# A minibinder against an archaeal ArsR-type helix-turn-helix protein

The surface covered by the binder spanned helices, strands and loops of an archaeal HTH ArsR-type domain-containing protein, and was rich in serines and basic side chains. The target chain may represent one domain of that protein. Every structure and outcome here was predicted by a model, and no binding was measured.

Target sequence: MNYFICMDYDMLAFVKDGKYRIKVLQYLRDNPRLSSEIASYLAIKPASTSRILRDLKDKGLVNSISENTRTVLYSLSDKGKKILEVLK

Starting binder, 91 residues: SEEEDEAEIERLAAELGLSASDLYDLIMNELDGAEDADEQYRHILRALRILNREGPPPAYADYGVPPPSMSEERIERLARAFYRGLFGPEQ

Predicted complex (target, then binder):
């Protein structure tokens, strides 16, 4: 198998599509964040933020971190970190 | 309509002393593992029933916020609103 095909090209297209996906991934690079922080950073509605985060989570690019469902933080997954390195 | 869904969600958030973002997070936390529409809807209903019975988690609520005492009809309306917001057609 070709070494250079280890990356998911559909995933790169997904991340590049749309206005906010890359910005969210970049914002999560250095710290986990609350969804409210992400919404404020992007200056968009809560529903829009939640949909972006659900889509990123469904693709395995972010994780939600929650102890006992009390506070939910979002962080990059290993796949999310790798995608950002490719997109530099 | 999308505006009616947003208003319904904002009303519940206000009753619970939460932002809408926090409320969406509480709902989304119950969706892990749900792969189809029926599972997603059931998980949203379960999350709303927990909120109805217990109120918001202590980390999000001011002391003394009571559970909202929602009717089953309201719970079902909210479940549909959350489902549309998270899984409905893109704008």
């Amino acid at each position: 198998m070709n070494y250079f095909i280890c990356m998911d090209y559909d995933m790169l297209a997904f991340v590049k599509d749309g206005k906010y996906r890359i910005k969210v991934l970049q914002y999560l690079r250095d710290n986990p964040r609350l969804s409210s922080e992400i919404a404020s950073y992007l200056a968009i509605k809560p529903a829009s933020t939640s949909r972006i985060l659900r889509d990123l989570k469904d693709k395995g690019l972010v994780n939600s971190i929650s102890e006992n469902t009390r506070t939910v933080l979002y962080s990059l997954s290993d796949k999310g970190k790798k995608i950002l390195e490719v997109l530099k | 309509s999308e505006e009616e869904d947003e208003a319904e969600i904002e009303r519940l958030a206000a009753e619970l002393g939460l932002s809408a973002s926090d409320l969406y997070d509480l709902i989304m936390n119950e969706l892990d593992g749900a792969e189809d529409a029926d599972e997603q809807y059931r998980h949203i209903l379960r999350a709303l029933r927990i909120l109805n019975r217990e109120g918001p988690p202590p980390a999000y609520a001011d002391y003394g916020v009571p559970p909202p005492s929602m009717s089953e009809e309201r719970i079902e309306r909210l479940a549909r609103a959350f489902y549309r917001g998270l899984f409905g057609p893109e704008q």

The binder laid its helix 2 across this surface, with helices 1 and 4 adding contacts. Each mutant was made from the running best and compared with it. All swaps were in the binder.

## Glu6Arg + Asp32Asn

With Glu6Arg in helix 1 and Asp32Asn in a loop, the binder was less likely to bind, by the model. The two acids had formed salt bridges with target Lys45 and Lys57, respectively. The mutant could not be placed reliably, perhaps because reversing one charge and removing another suited this basic surface poorly.

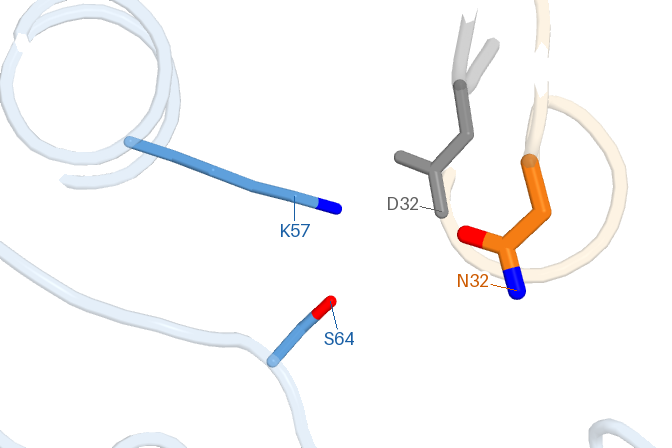
Asp32Asn overlaid on the earlier pose near target Lys57 and Ser64, with the old side chain gray, the new one orange and target residues blue. Here and below, any dashes link polar atoms that lie close in one sampled model; a bond that most other predictions lack is treated as absent in the text.

## Gly88Pro

The loop swap Gly88Pro left the predicted chance of binding about the same. Glycine's backbone hydrogen bond to target Arg51 gave way to packing by the proline ring, while binder Leu86 lost touch with target Ser50. The start remained the running best.

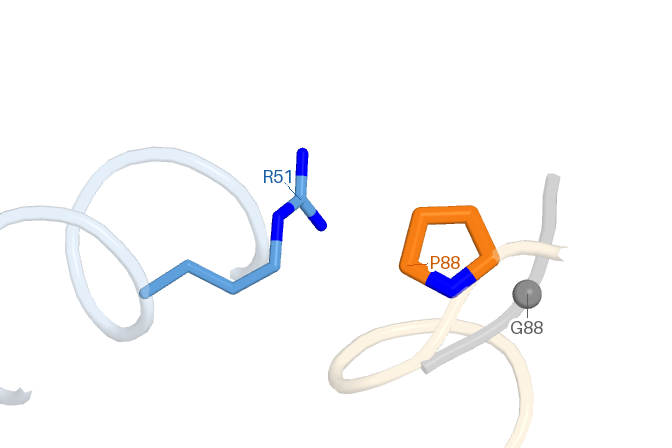
Gly88Pro beside target Arg51, with the old binder overlaid on the new pose.

## Glu30Gln

Glu30Gln, in helix 2, made no real difference to the prediction and was not kept. Neither side chain touched the target consistently, which probably explains why this charge was dispensable.

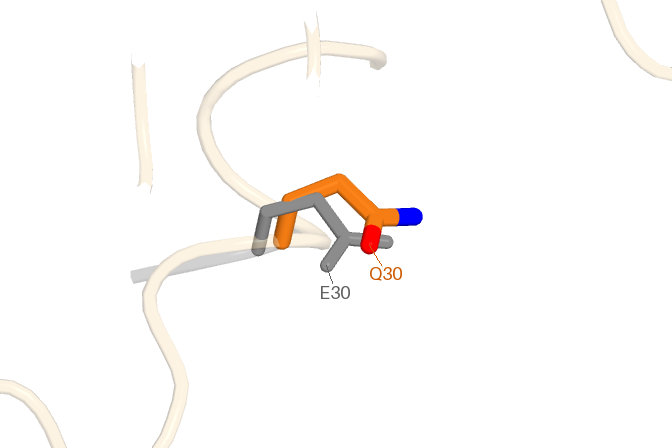
Glu30Gln, with the old binder overlaid on the new pose and no target residue close enough to draw.

## Ser21Phe

Ser21Phe, also in helix 2, made the binder far more likely to bind, by the model. Serine had touched only target Ser36, whereas the ring lay against target Ser35, Ser36, Ala39 and Pro46. Such small residues leave room for a broad side chain, and covering them probably accounted for the gain. This mutant became the running best.

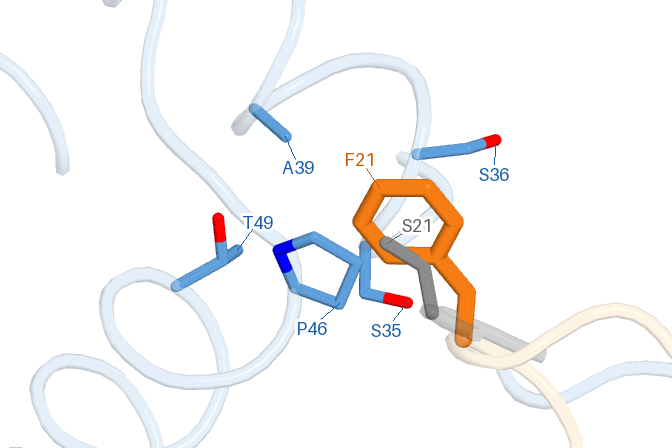
Ser21Phe among target Ser35, Ser36, Ala39, Pro46 and Thr49.

## Glu2Ile + Phe21Met + Met28Asp

The model judged Glu2Ile + Phe21Met + Met28Asp less likely to bind. In helix 1, Ile2 lost a marginal contact with target Lys45. In helix 2, Met21 reached target Thr49 and Ser50 but left Ala39, and Asp28 exchanged packing on target Ser50, Leu53 and Arg54 for salt bridges to Arg54 and Lys57. The new charge pairs may not have repaid the lost nonpolar contact.

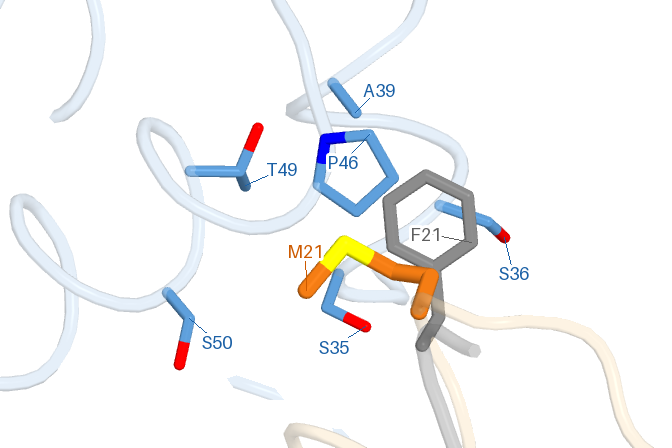
Phe21Met among target Ser35, Ser36, Ala39, Pro46, Thr49 and Ser50.

## Asp22Glu

After Asp22Glu in helix 2, binding was about as likely as before, by the model. Aspartate had no lasting partner, while the longer glutamate reached target Arg70. Exposed salt bridges often yield little because they compete with water. Ser21Phe remained the running best.

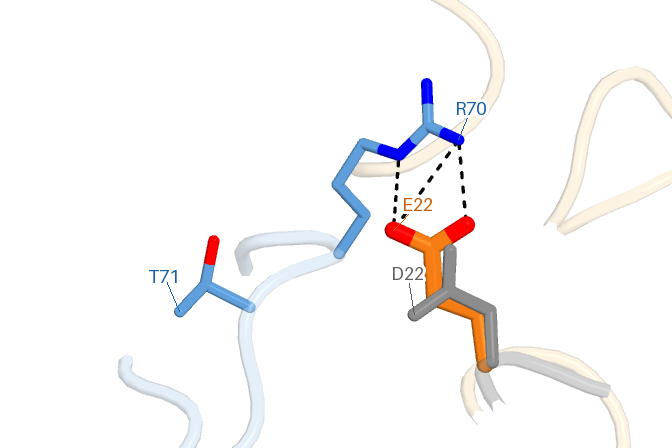
Asp22Glu near target Arg70 and Thr71.

## Glu6Leu + Phe21Leu + Leu31Glu

Glu6Leu + Phe21Leu + Leu31Glu gave a mutant far less likely to bind, by the model. The swaps removed the helix 1 acid paired with target Lys45 and, in helix 2, both the aromatic ring and a leucine resting on target Arg54. No dependable pose emerged, and the three effects could not be separated.

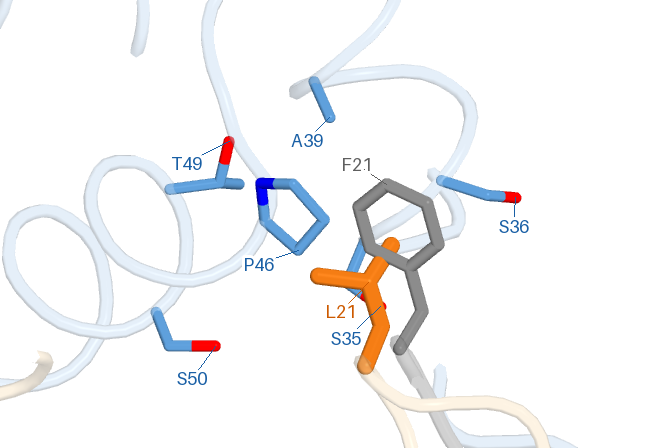
Phe21Leu with target Ser35, Ser36, Ala39, Pro46, Thr49 and Ser50.

## Asp62Asn + Pro89Glu + Glu90Pro

Three loop swaps, Asp62Asn + Pro89Glu + Glu90Pro, left the modelled prospect of binding essentially unchanged and were not kept. Asn62 hydrogen-bonded to target Arg70 in place of a salt bridge, while binder Asp22 gained a bridge to that arginine, possibly compensating. Position 89 still only grazed target Arg51, and position 90's packing there dwindled.

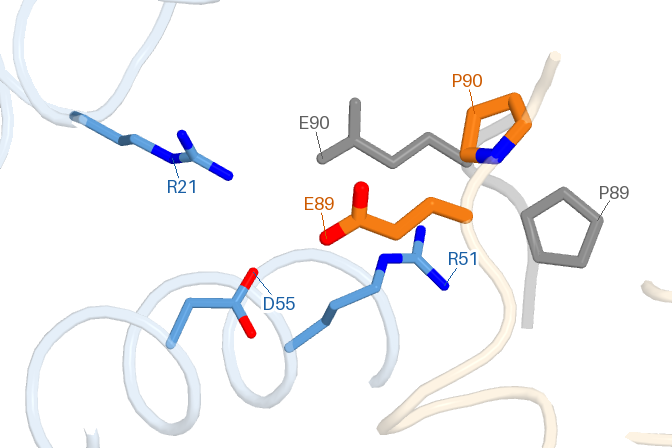
Pro89Glu and Glu90Pro near target Arg21, Arg51 and Asp55.

## Glu2Leu + Glu6Lys + Ala59Asp

The binder was far less likely to bind, by the model, with Glu2Leu + Glu6Lys + Ala59Asp, and its position became uncertain. Helix 1 lost two acids near target Lys45 and gained a potentially repulsive lysine. The loop residue Ala59 had only brushed target Thr69, Arg70 and Thr71, but a charge there might also have contributed.

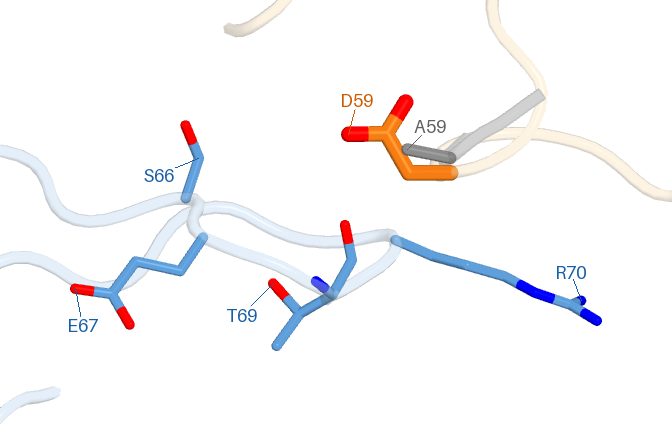
Ala59Asp overlaid on the earlier pose near target Ser66, Glu67, Thr69 and Arg70.

## Phe21Ile + Met28Gln + Glu90Gln

Phe21Ile + Met28Gln + Glu90Gln was predicted to be far less likely to bind. Like methionine, Ile21 touched target Thr49 and Ser50 but missed Ala39. Gln28 hydrogen-bonded to target Ser50 but lost Leu53, while Gln90 preserved the packing against target Arg51. Again, polar bonds seemed a poor exchange for helix 2's nonpolar fit.

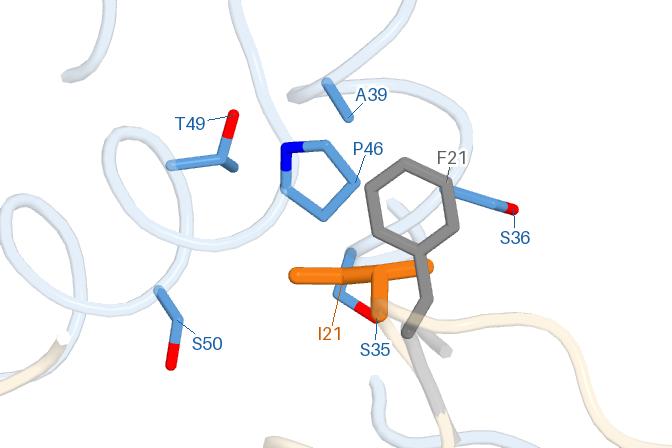
Phe21Ile among target Ser35, Ser36, Ala39, Pro46, Thr49 and Ser50.

## Asp22Glu + Gly88Pro

Combining Asp22Glu with Gly88Pro hardly moved the prediction, and the running best stood. Glu22 paired with target Arg70, which also gained a hydrogen bond from the backbone of binder Gly17. Pro88 lay against target Arg51, but backbone hydrogen bonds to it from binder positions 84 and 88 disappeared. Gains and losses may have balanced.

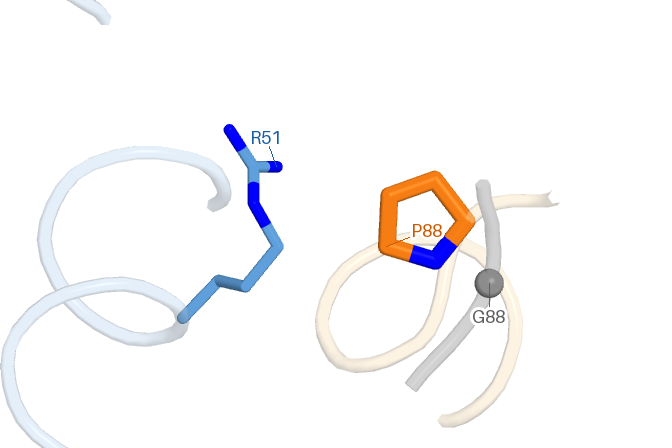
Gly88Pro beside target Arg51.

## Glu3Asp + Glu6Asp + Asp22Glu

The mutant Glu3Asp + Glu6Asp + Asp22Glu was more likely to bind, by the model, and became the running best. In helix 1, Asp3 gained a salt bridge to target Lys45, and Asp6 kept its bridge with less packing. Glu22 again engaged target Arg70. Since Asp22Glu alone had been neutral, the shorter acids probably contributed, although neither was tested separately.

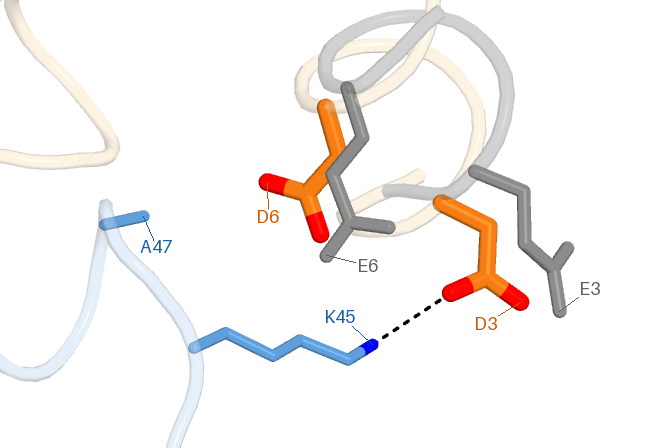
Glu3Asp and Glu6Asp near target Lys45 and Ala47.

## Phe21Ser + Leu31Ala + Pro66Glu

By the model, Phe21Ser + Leu31Ala + Pro66Glu left the binder far less likely to bind. Ser21 retained only target Ser36, Ala31 lost hold of target Arg54, and loop position 66 had no stable contact in either form. Undoing Ser21Phe was the likeliest cause, given its large effect alone.

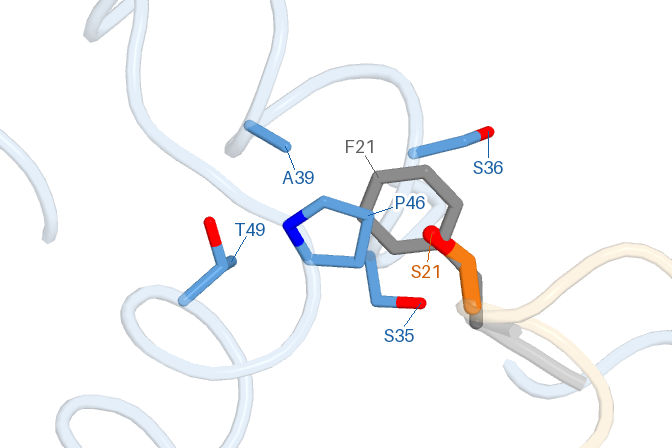
Phe21Ser with target Ser35, Ser36, Ala39, Pro46 and Thr49.

## Asp25Tyr + Leu31Ala

Two helix 2 swaps, Asp25Tyr + Leu31Ala, lowered the predicted likelihood of binding. Asp25 had nestled against target Val72 and Tyr74, hydrogen-bonding to the latter; tyrosine kept only Val72. Ala31 again let go of target Arg54, and binder Met28 lost target Leu53, suggesting that this end of the helix sat less snugly.

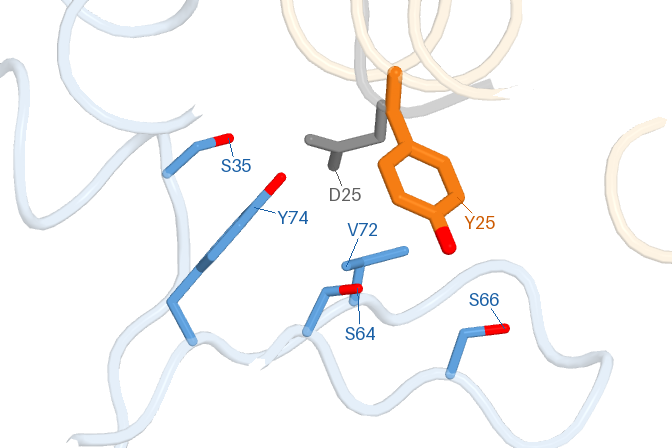
Asp25Tyr among target Ser35, Ser64, Ser66, Val72 and Tyr74.

## His43Arg + Leu86Trp

With His43Arg + Leu86Trp, the binder was more likely to bind, by the model, and both swaps were carried forward. Position 43, in helix 3, made no persistent target contact before or after. In helix 4, leucine had simply touched target Ser50, whereas tryptophan also hydrogen-bonded to it and packed against target Arg54. An indole offers both a donor and a flat face, making Trp86 the more plausible contributor, though it was not isolated. The gain came despite losing binder Asp3's salt bridge.

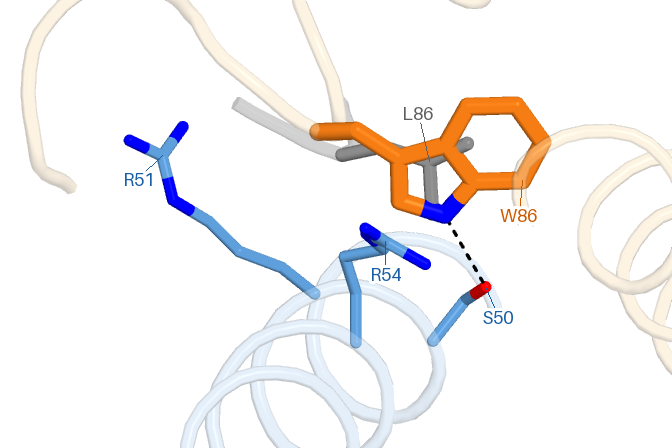
Leu86Trp beside target Ser50, Arg51 and Arg54.

## Asp25Phe + Gly88Glu

Asp25Phe + Gly88Glu made binding far less likely, by the model. Phe25 could not reproduce aspartate's hydrogen bonds to target Ser35 and Tyr74, and binder Met28 lost target Leu53 and Tyr74. Glu88 retained the backbone bond to target Arg51, so suspicion fell mainly on the bulky ring at a polar site.

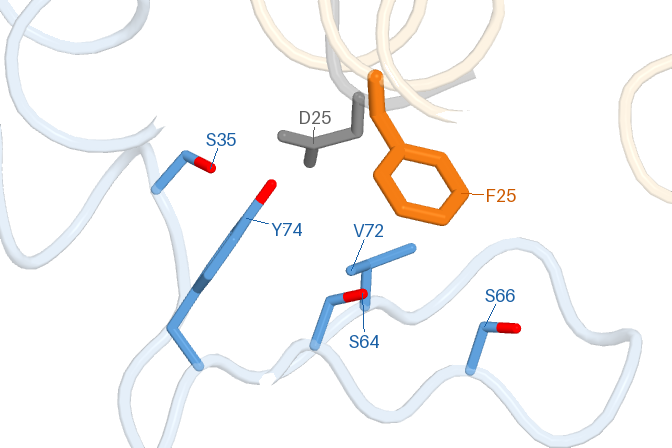
Asp25Phe among target Ser35, Ser64, Ser66, Val72 and Tyr74.

## Phe21Leu + Glu22Lys + Asp25Glu

The helix 2 mutant Phe21Leu + Glu22Lys + Asp25Glu was far less likely to bind, by the model. Leu21 missed target Ala39, and Lys22 forfeited the salt bridge to target Arg70. Glu25 still bonded to target Ser35 but lost Tyr74, as both aromatic replacements had. This hinted that length mattered at position 25 as well as charge.

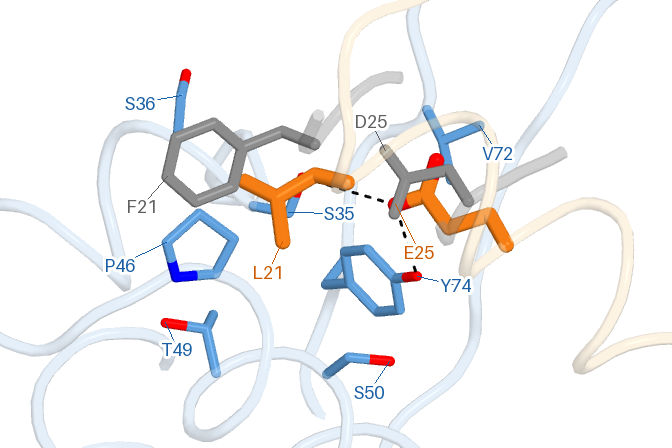
Phe21Leu and Asp25Glu with target Ser35, Ser36, Pro46, Thr49, Ser50, Val72 and Tyr74.

## Asp6Gly

Asp6Gly, in helix 1, left the binder about as likely to bind, by the model, and was not kept. Salt bridges to target Lys45 vanished from both binder positions 6 and 2. They were evidently dispensable in this design, so loss of the position 6 acid need not explain the earlier setbacks.

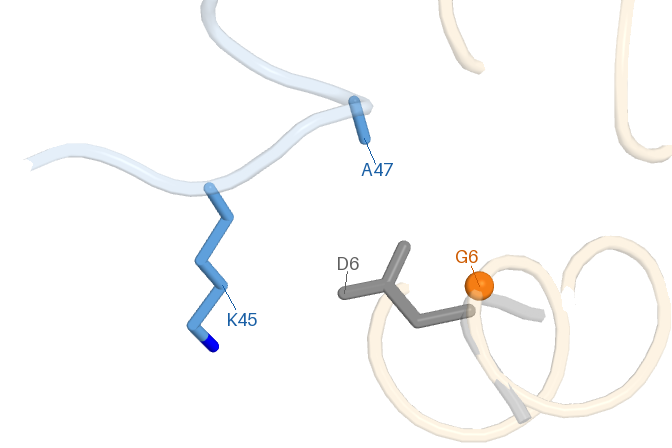
Asp6Gly near target Lys45 and Ala47.

## What the target wanted from a binder

The best design carried Glu3Asp + Glu6Asp + Ser21Phe + Asp22Glu + His43Arg + Leu86Trp. It had a confidently modelled interface and was far more likely to bind than the start, by the model.

Final binder: SEDEDDAEIERLAAELGLSAFELYDLIMNELDGAEDADEQYRRILRALRILNREGPPPAYADYGVPPPSMSEERIERLARAFYRGWFGPEQ

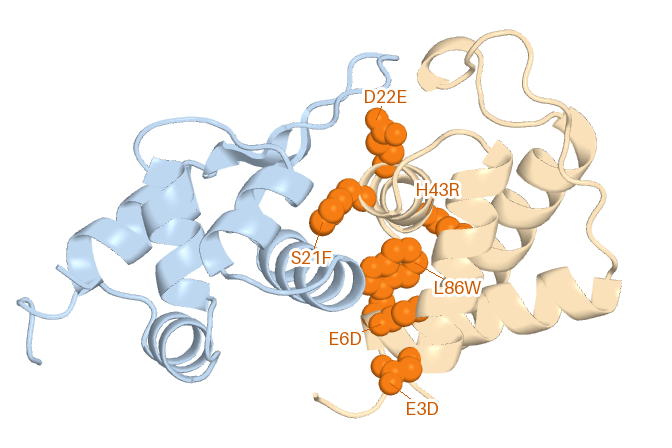
The final complex, with the target pale blue, the binder pale orange and side chains that differ from the start as orange spheres.

The predictions favored an interface centered on binder helix 2. The clearest preference was for phenylalanine at position 21, over target Ser35, Ser36, Ala39 and Pro46. Evidence from combined swaps also favored a short acid at 25 for target Ser35 and Tyr74, nonpolar Met28 and Leu31 against the target's Leu53–Arg54 stretch, and tryptophan at 86 against target Ser50 and Arg54. Binder Tyr24 and Phe87 added packing but were never varied.

Acids at binder positions 6, 22 and 32 complemented target Lys45, Arg70 and Lys57, but gaining or losing a peripheral salt bridge could leave the prediction unchanged. The combinations to avoid, by the model, were those that replaced the ring at 21, enlarged Asp25, made 28 polar, shrank or charged 31, or put positive charges opposite the target's own.